Designing a minibinder against the phosphohistidine phosphatase SixA

This site on SixA, a phosphohistidine phosphatase from Bacteroidota, mixes nonpolar leucine, valine, alanine and proline side chains with charged lysines and glutamates. A binder has to cover the oily surface while leaving those charges either in water or beside a suitable partner.

Target sequence: MKILYLMRHAKSSWNFDGLSDKERPLNNRGRTDAPQMGQALAERNIQLDLLVSSPAVRALSTAALVAKELNYPPERIQVLDGIYEADLDRLVGIVQELPDDVNSVLLVGHNPTITDTVNYLSPSAVHEMTTAAVVCLHFQTEHWADAHRHNAELYFVDTPKNHED

Starting minibinder, 80 residues long: QESEIKTLARQLLIIAARIEDEEGLKLFKKALKRLKKAYKENKKKISEKEYKKIIKKYLKLIAFTTGEDEKELKKILEEV

Modelled complex:
């Protein structure tokens, strides 16, 4: 069985002059939400074999803060340049090219493509992936190359809103 | 397309999430040493001005992301 966690990066800032889009950092809300979602995943007793992220600062920062809460070694976070500005076909291809010796993977990416990928693999799973939302999909297969909607099961959807008092 | 210096600076951001514990700080200092070494080995390709600009940018990004004090991050940089 292959387990995929698809996560949209946490909320980012628009307030830094002189930064490229790739360099936009998390804002204060994102700095709160990313560790909170990491804690939520830890409370589900998940174990990650691999954490992959877009090279964008907002995605890397989300990945790093989630990794901390999961006790995932930060040096093992894998940066995949292809996630940044990926379309649907590219992101599905990235998932299907994951190494078969890993069984549980968290991927941190961007809208609209992260939303499109979730709904492609699990029809009508979400209206929209909001910032820091996480979707867990199970695939009944031994190979990432065979991960497809035909063998996908939606296991959960979680968001920062679910953890507000 | 990104330089080795930018790649190593990005790694600092990732590691900095754990900077408050002893192991995390050790990893951060090790990553800083790698960055400084890479700069020294590439002085013909990157000016000191460009290097300092990248470092200043990433220290601010790290401070903003982690809540760490930028002054403390600069102290660590100077110690390494």

In the starting model, the binder's first helix lays Arg10, Leu13, Ile14, Ala17 and Arg18 against the target's helix around Leu60 and the nearby Pro74. Its third helix brings Lys57, Leu61, Phe64 and Thr65 to a patch that includes target Phe16, Glu23 and Pro25.

All structures and binding outcomes here are computed, and none has been checked by measurement. Each mutant of the binder is compared with the parent sequence, meaning the best design so far.

1. What happens when Glu20, in the loop after the binder's first helix, changes to Gln? Result: The change is predicted to be harmless, with no clear benefit, so the parent sequence stays. Glu20 forms a salt bridge with target Lys68, whereas the neutral glutamine finds no lasting partner. The bridge seems to contribute little, as is common for ion pairs exposed to water.

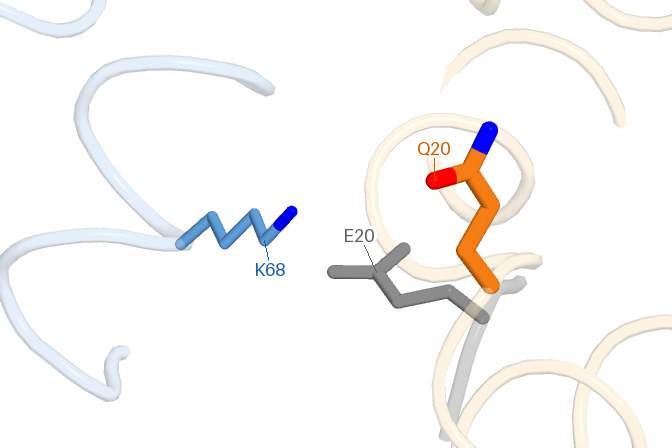
Glu20 to Gln beside target Lys68, with the old side chain in gray, the new one in orange and target residues in blue. In every panel, a dashed line is a polar contact in that particular model; only those that persist from model to model count as bonds in the text.

2. What about reversing the charge, Glu20 to Lys? Result: Predicted binding is about the same, and Glu20 is retained. The salt bridge to target Lys68 disappears again, with nothing in its place. A flexible lysine on a loop can probably turn away from the like charge.

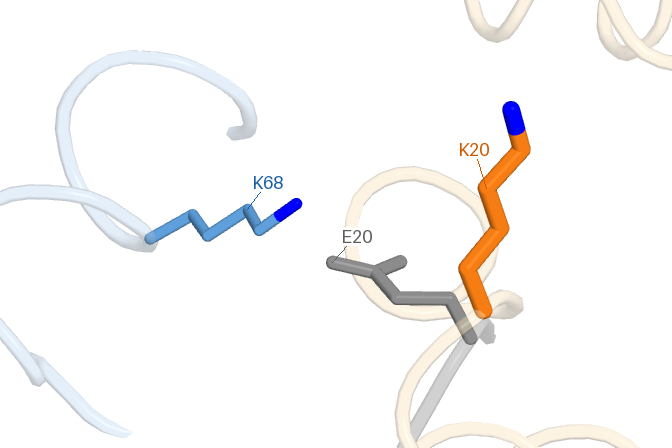
Glu20 to Lys beside target Lys68.

3. How does the first helix respond to changing Arg10 to Ala? Result: The change is expected to hurt badly and is dropped. Arg10 rests against target Leu60, while the mutant has no reliable placement on the target. Arginine's long stem offers a packing surface that a methyl group probably cannot replace.

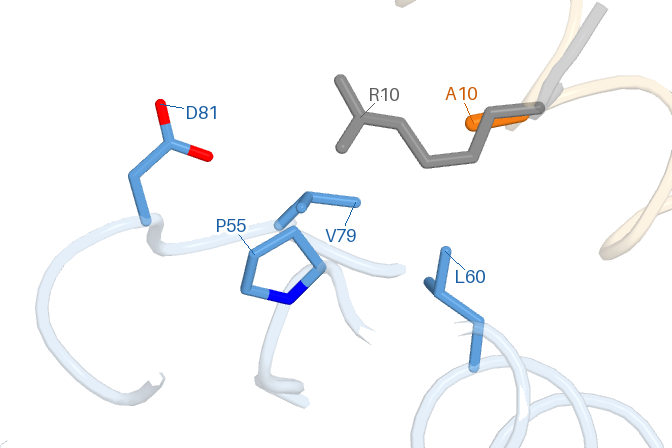
Arg10 to Ala with target Pro55, Leu60, Val79 and Asp81.

4. What follows from pairing Leu13 to Tyr with Lys57 to His? Result: The modelled interface deteriorates sharply, and neither change is kept. Binder Leu13 touches target Val57, and binder Lys57 lies against target Leu19 and forms a salt bridge with Glu23. The mutant's contacts are uncertain. Tyrosine may crowd its neighbors, and the shorter, mostly neutral histidine may lose the bridge, but their effects cannot be separated.

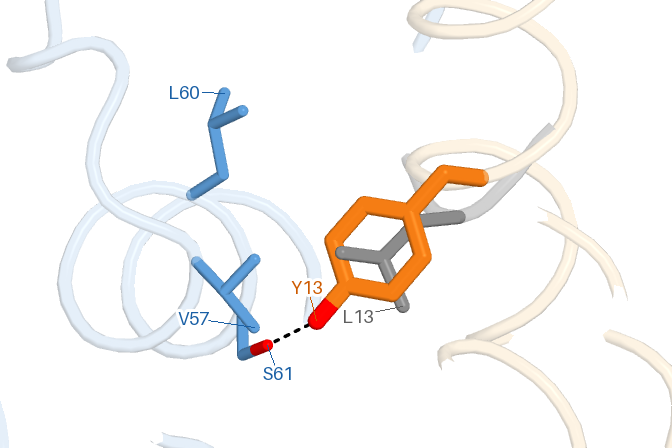
Leu13 to Tyr with target Val57, Leu60 and Ser61.

5. What does changing Arg18 to Met do, late in the first helix? Result: It is predicted to diminish binding greatly, so Arg18 stays. The arginine lies across target Lys68 and Pro74, whereas the mutant takes up no convincing bound position. Methionine keeps a flexible chain but lacks arginine's broad, flat end, which may matter against this surface.

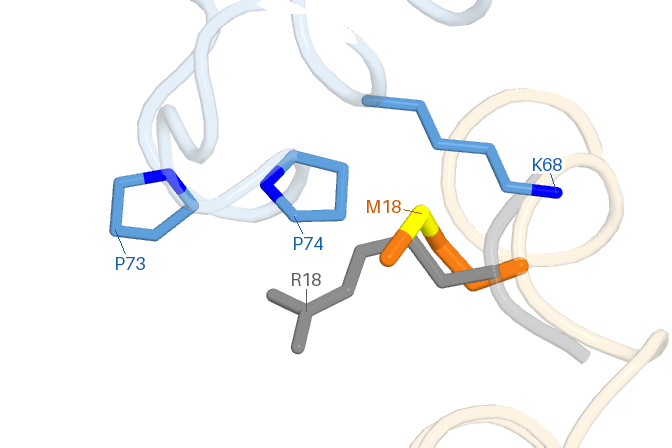
Arg18 to Met with target Lys68, Pro73 and Pro74.

6. How does the binder fare with Arg10 to Tyr? Result: This mutant is predicted to be very harmful to binding and is set aside. An aromatic ring replaces the charged chain that meets target Leu60. The resulting complex is too uncertain to show where the ring goes, so contacts do not explain the loss in this parent sequence.

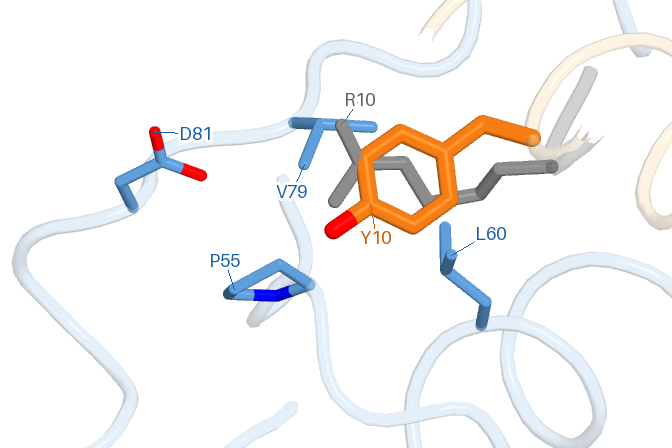
Arg10 to Tyr with target Pro55, Leu60, Val79 and Asp81.

7. What if Ile14 to Tyr and Ala17 to Tyr are made together? Result: The pair is expected to hurt and is not carried forward. In the parent sequence, Ile14 nestles among target Leu60, Pro74 and Ile77, and Ala17 meets target Ala64. The mutant cannot be placed with confidence. Two large rings one helical turn apart may be hard to accommodate, though either alone could be responsible.

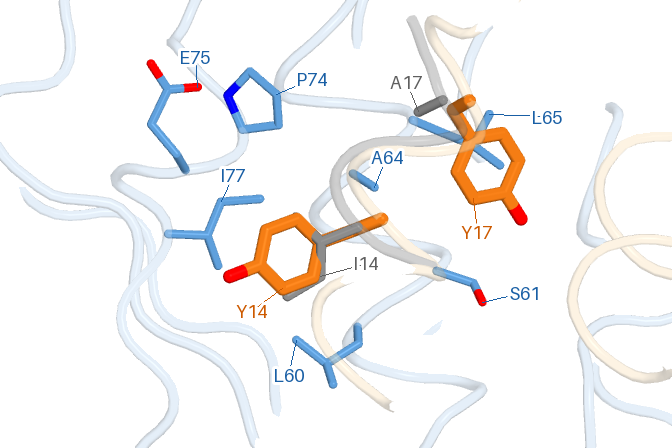
Ile14 to Tyr and Ala17 to Tyr with target residues including Leu60, Ala64, Pro74 and Ile77.

8. What is the effect of changing Leu13 to Val, in the first helix? Result: The modelled interface deteriorates, and leucine stays. Its contact with target Val57 gives way to an ill-defined complex. Valine is still nonpolar, but it is shorter and less favorable in a helix, and either property could account for the loss.

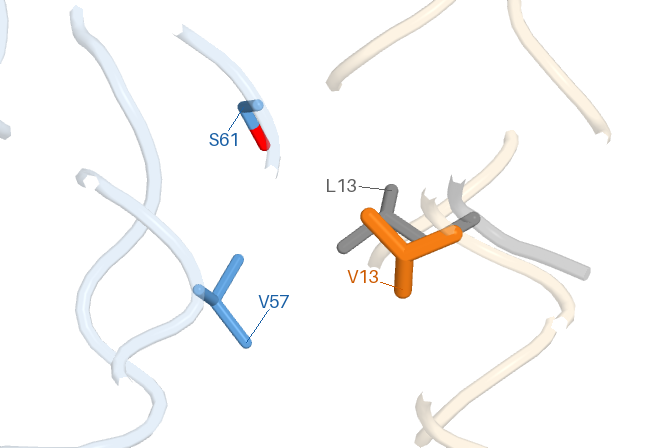
Leu13 to Val with target Val57 and Ser61.

9. How does the site respond to Ala17 to Asp? Result: The change is predicted to diminish binding and is discarded. Alanine makes a nonpolar contact with target Ala64, and no dependable arrangement emerges for aspartate. A likely cost is stripping water from a carboxylate to set it against a largely nonpolar surface.

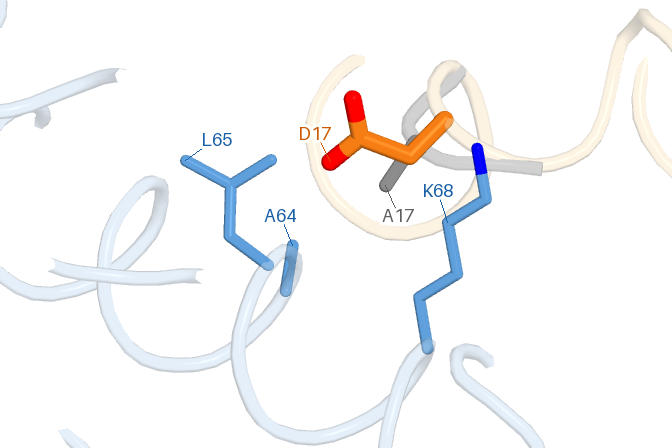
Ala17 to Asp with target Ala64, Leu65 and Lys68.

10. What comes of combining Arg10 to Phe with Thr65 to Asp? Result: The combination is expected to hurt severely, leaving the parent sequence in place. Binder Arg10 contacts target Leu60, while binder Thr65 touches target Ser61 and has a backbone hydrogen bond with target Arg31. The mutant's position is unresolved. It loses a positive charge and gains a negative one, and neither change can be singled out.

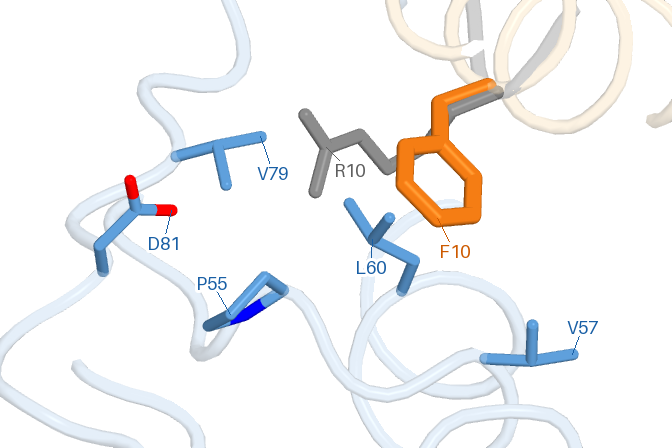
Arg10 to Phe with target Pro55, Val57, Leu60, Val79 and Asp81.

11. What happens with Leu13 to Ala? Result: The modelled interface deteriorates greatly, and the change is rejected. Leucine's packing against target Val57 is replaced by no trustworthy contact. Alanine costs more than valine even though it favors helices, which suggests that nonpolar reach is what this position needs.

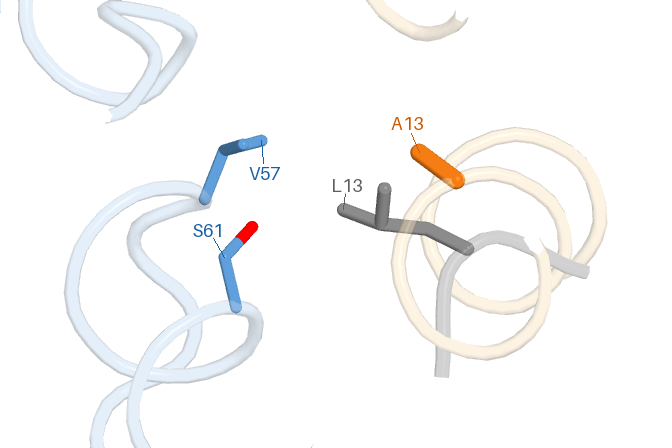
Leu13 to Ala with target Val57 and Ser61.

12. How do Ile14 to Tyr and Thr65 to Ser behave together? Result: They are predicted to be harmful, and both are dropped. Tyrosine enlarges the side chain facing target Leu60, Pro74 and Ile77, while serine removes a methyl group from the one touching target Ser61. The new contacts cannot be established. Both mutants carrying Tyr14 lose ground, hinting at a poor fit for the ring, but neither tests it alone.

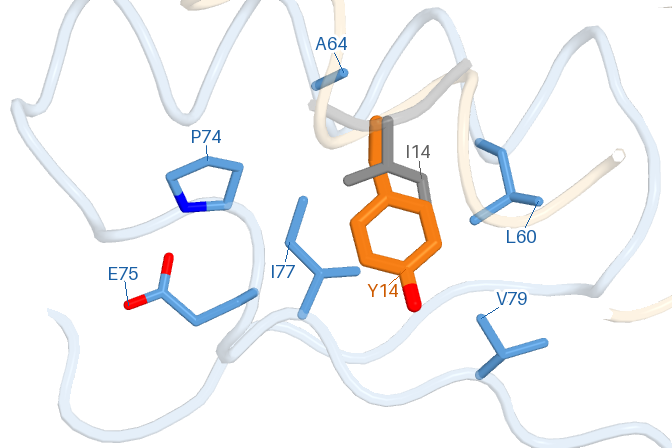
Ile14 to Tyr with target residues including Leu60, Pro74 and Ile77.

13. What if Ala17 to Tyr is paired with Thr65 to Val? Result: The pair is predicted to boost binding greatly, and this mutant becomes the parent sequence. Where alanine meets only target Ala64, Tyr17 spreads over Ser61, Ala64 and Leu65, hydrogen bonds to Ser61 and makes a backbone hydrogen bond with Lys68. Binder Val65 only grazes target Pro25 and Arg31, and binder positions 64 and 65 both lose their backbone hydrogen bonds with Arg31. Target Lys22 gains a salt bridge with binder Glu2 but also sits near the like charge of binder Arg10. Tyrosine's nonpolar ring and polar tip seem well suited to this stretch of target helix, yet the credit belongs to the pair, since Tyr17 also appears in the unfavorable mutant 7.

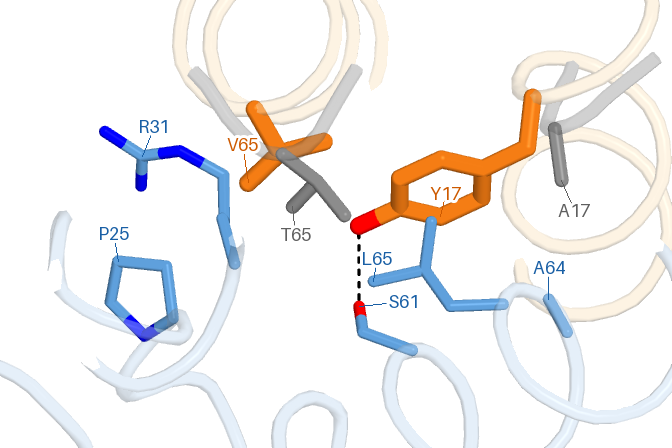
Ala17 to Tyr and Thr65 to Val with target Pro25, Arg31, Ser61, Ala64 and Leu65.

14. What follows from Arg10 to Tyr together with Phe64 to Leu? Result: The modelled interface improves, and both changes are carried forward. Tyr10 keeps arginine's contacts with target Pro55 and Leu60, adds Val79 and hydrogen bonds to Asp81, while removing the positive charge near target Lys22. On the third helix, Leu64 touches target Leu19 in place of phenylalanine's partners, Phe16 and Pro25. Binder Val65 settles against target Pro25, and binder Glu2 loses its salt bridge. Arg10 to Tyr alone is very harmful in the prediction for mutant 6, so its value apparently depends on Leu64, on the inherited Tyr17 and Val65, or on both.

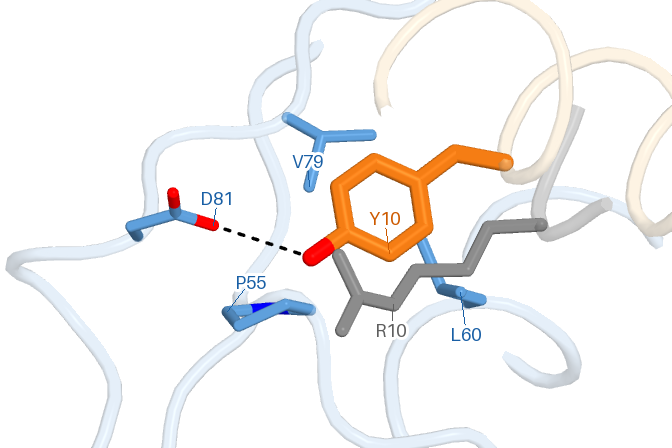
Arg10 to Tyr with target Pro55, Leu60, Val79 and Asp81.

15. How does the loop respond to Glu20 to Trp? Result: The change is predicted to diminish binding sharply, so glutamate remains. In this parent sequence Glu20 has no persistent target contact, and the mutant has no well-defined bound position, so contacts offer no explanation. Since glutamine and lysine are tolerated in the starting design, tryptophan's bulk or oiliness may be the difficulty.

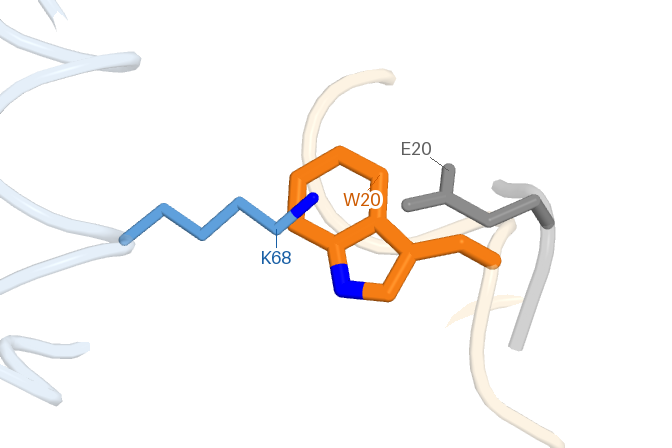
Glu20 to Trp beside target Lys68.

16. What is the effect of changing Arg18 to Phe? Result: It is expected to help and joins the parent sequence. Arg18 here hydrogen bonds to the backbone of target Ala67 and Tyr72 and leans on Lys68 and Pro74. Phenylalanine gives up those bonds but covers target Ala64 and Ala67 as well as Lys68 and Pro74. Binder Ile15 now reaches target Glu75, and binder Tyr17 regains its backbone hydrogen bond with Lys68, while binder Val65 loses its packing against target Pro25. A flat, rigid ring may suit this surface better than methionine does, although the two are tested in different parent sequences.

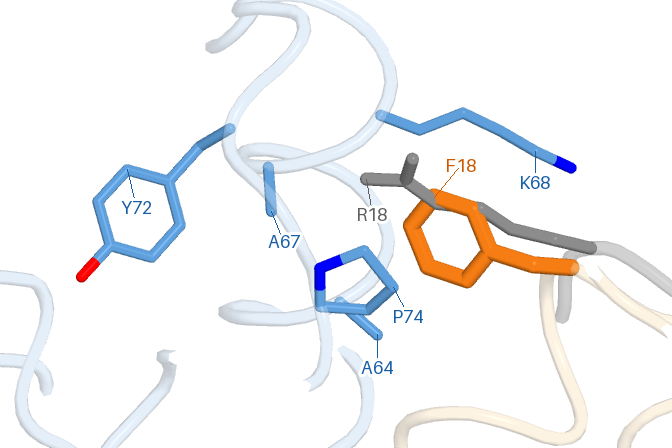
Arg18 to Phe with target Ala64, Ala67, Lys68, Tyr72 and Pro74.

17. What does changing Lys6 to Leu do, early in the first helix? Result: It is predicted to be helpful and is kept. Neither side chain holds a steady contact with the target, so direct packing does not explain the gain. One turn away, binder Tyr10 acquires a hydrogen bond to target Lys22. Leucine may act indirectly, by steadying the helix or removing a positive charge.

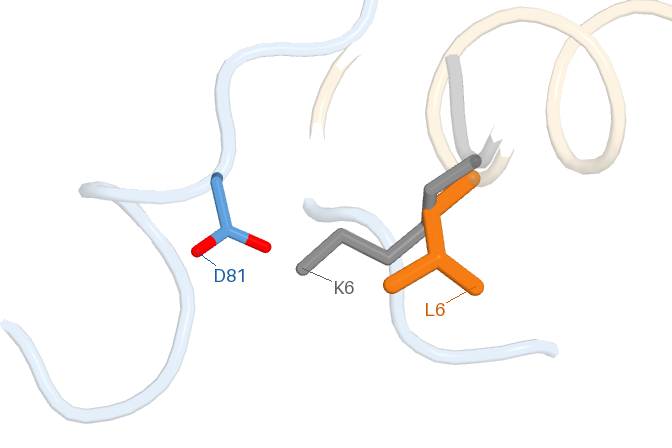
Lys6 to Leu with target Asp81.

The best design overall is mutant 17, whose modelled interface is confidently placed and greatly improved over the start. It carries Lys6 to Leu, Arg10 to Tyr, Ala17 to Tyr, Arg18 to Phe, Phe64 to Leu and Thr65 to Val.

Final sequence: QESEILTLAYQLLIIAYFIEDEEGLKLFKKALKRLKKAYKENKKKISEKEYKKIIKKYLKLIALVTGEDEKELKKILEEV

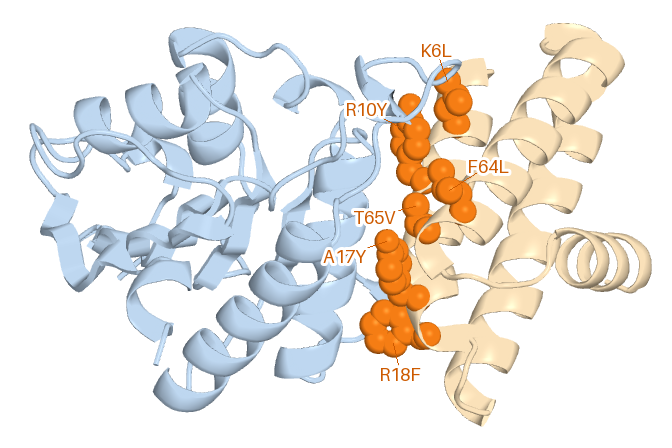
The whole final complex, with the target in pale blue, the binder in pale orange and the side chains that differ from the start as orange spheres.

What does this target want from a binder? The predictions favor a first helix with a broad nonpolar face and well-placed hydroxyl groups. Binder Tyr10 covers target Pro55, Leu60 and Val79 and hydrogen bonds to Lys22, while binder Tyr17 covers target Ala64 and Leu65 and hydrogen bonds to Ser61. Each tyrosine is favored only in combination, arriving with Leu64 and Val65 respectively. Position 18 favors phenylalanine against target Ala67, Lys68 and Pro74. Between the rings, medium-sized aliphatic side chains fare best: Leu13 on target Val57 and Leu60, and Ile14 among target Leu60, Ala64, Pro74 and Ile77.

Around this core, binder Ile15 and Leu27 meet target Pro74 and Glu75. On the third helix, Lys57 forms a salt bridge with target Glu23, Leu61 rests against the same glutamate, and Leu64 touches target Phe16. Leucine is also favored at binder position 6, despite having no steady contact.

The predictions argue against shortening Leu13 and against alanine at binder position 10, aspartate at 17, methionine at 18 or tryptophan at 20, where flexible polar residues are tolerated. Tyrosine at 13 or 14, phenylalanine at 10, histidine at 57, and aspartate or serine at 65 are suspect, though seen only in paired changes. A change disfavored in one parent sequence can still be worth revisiting once the rest of the interface has shifted.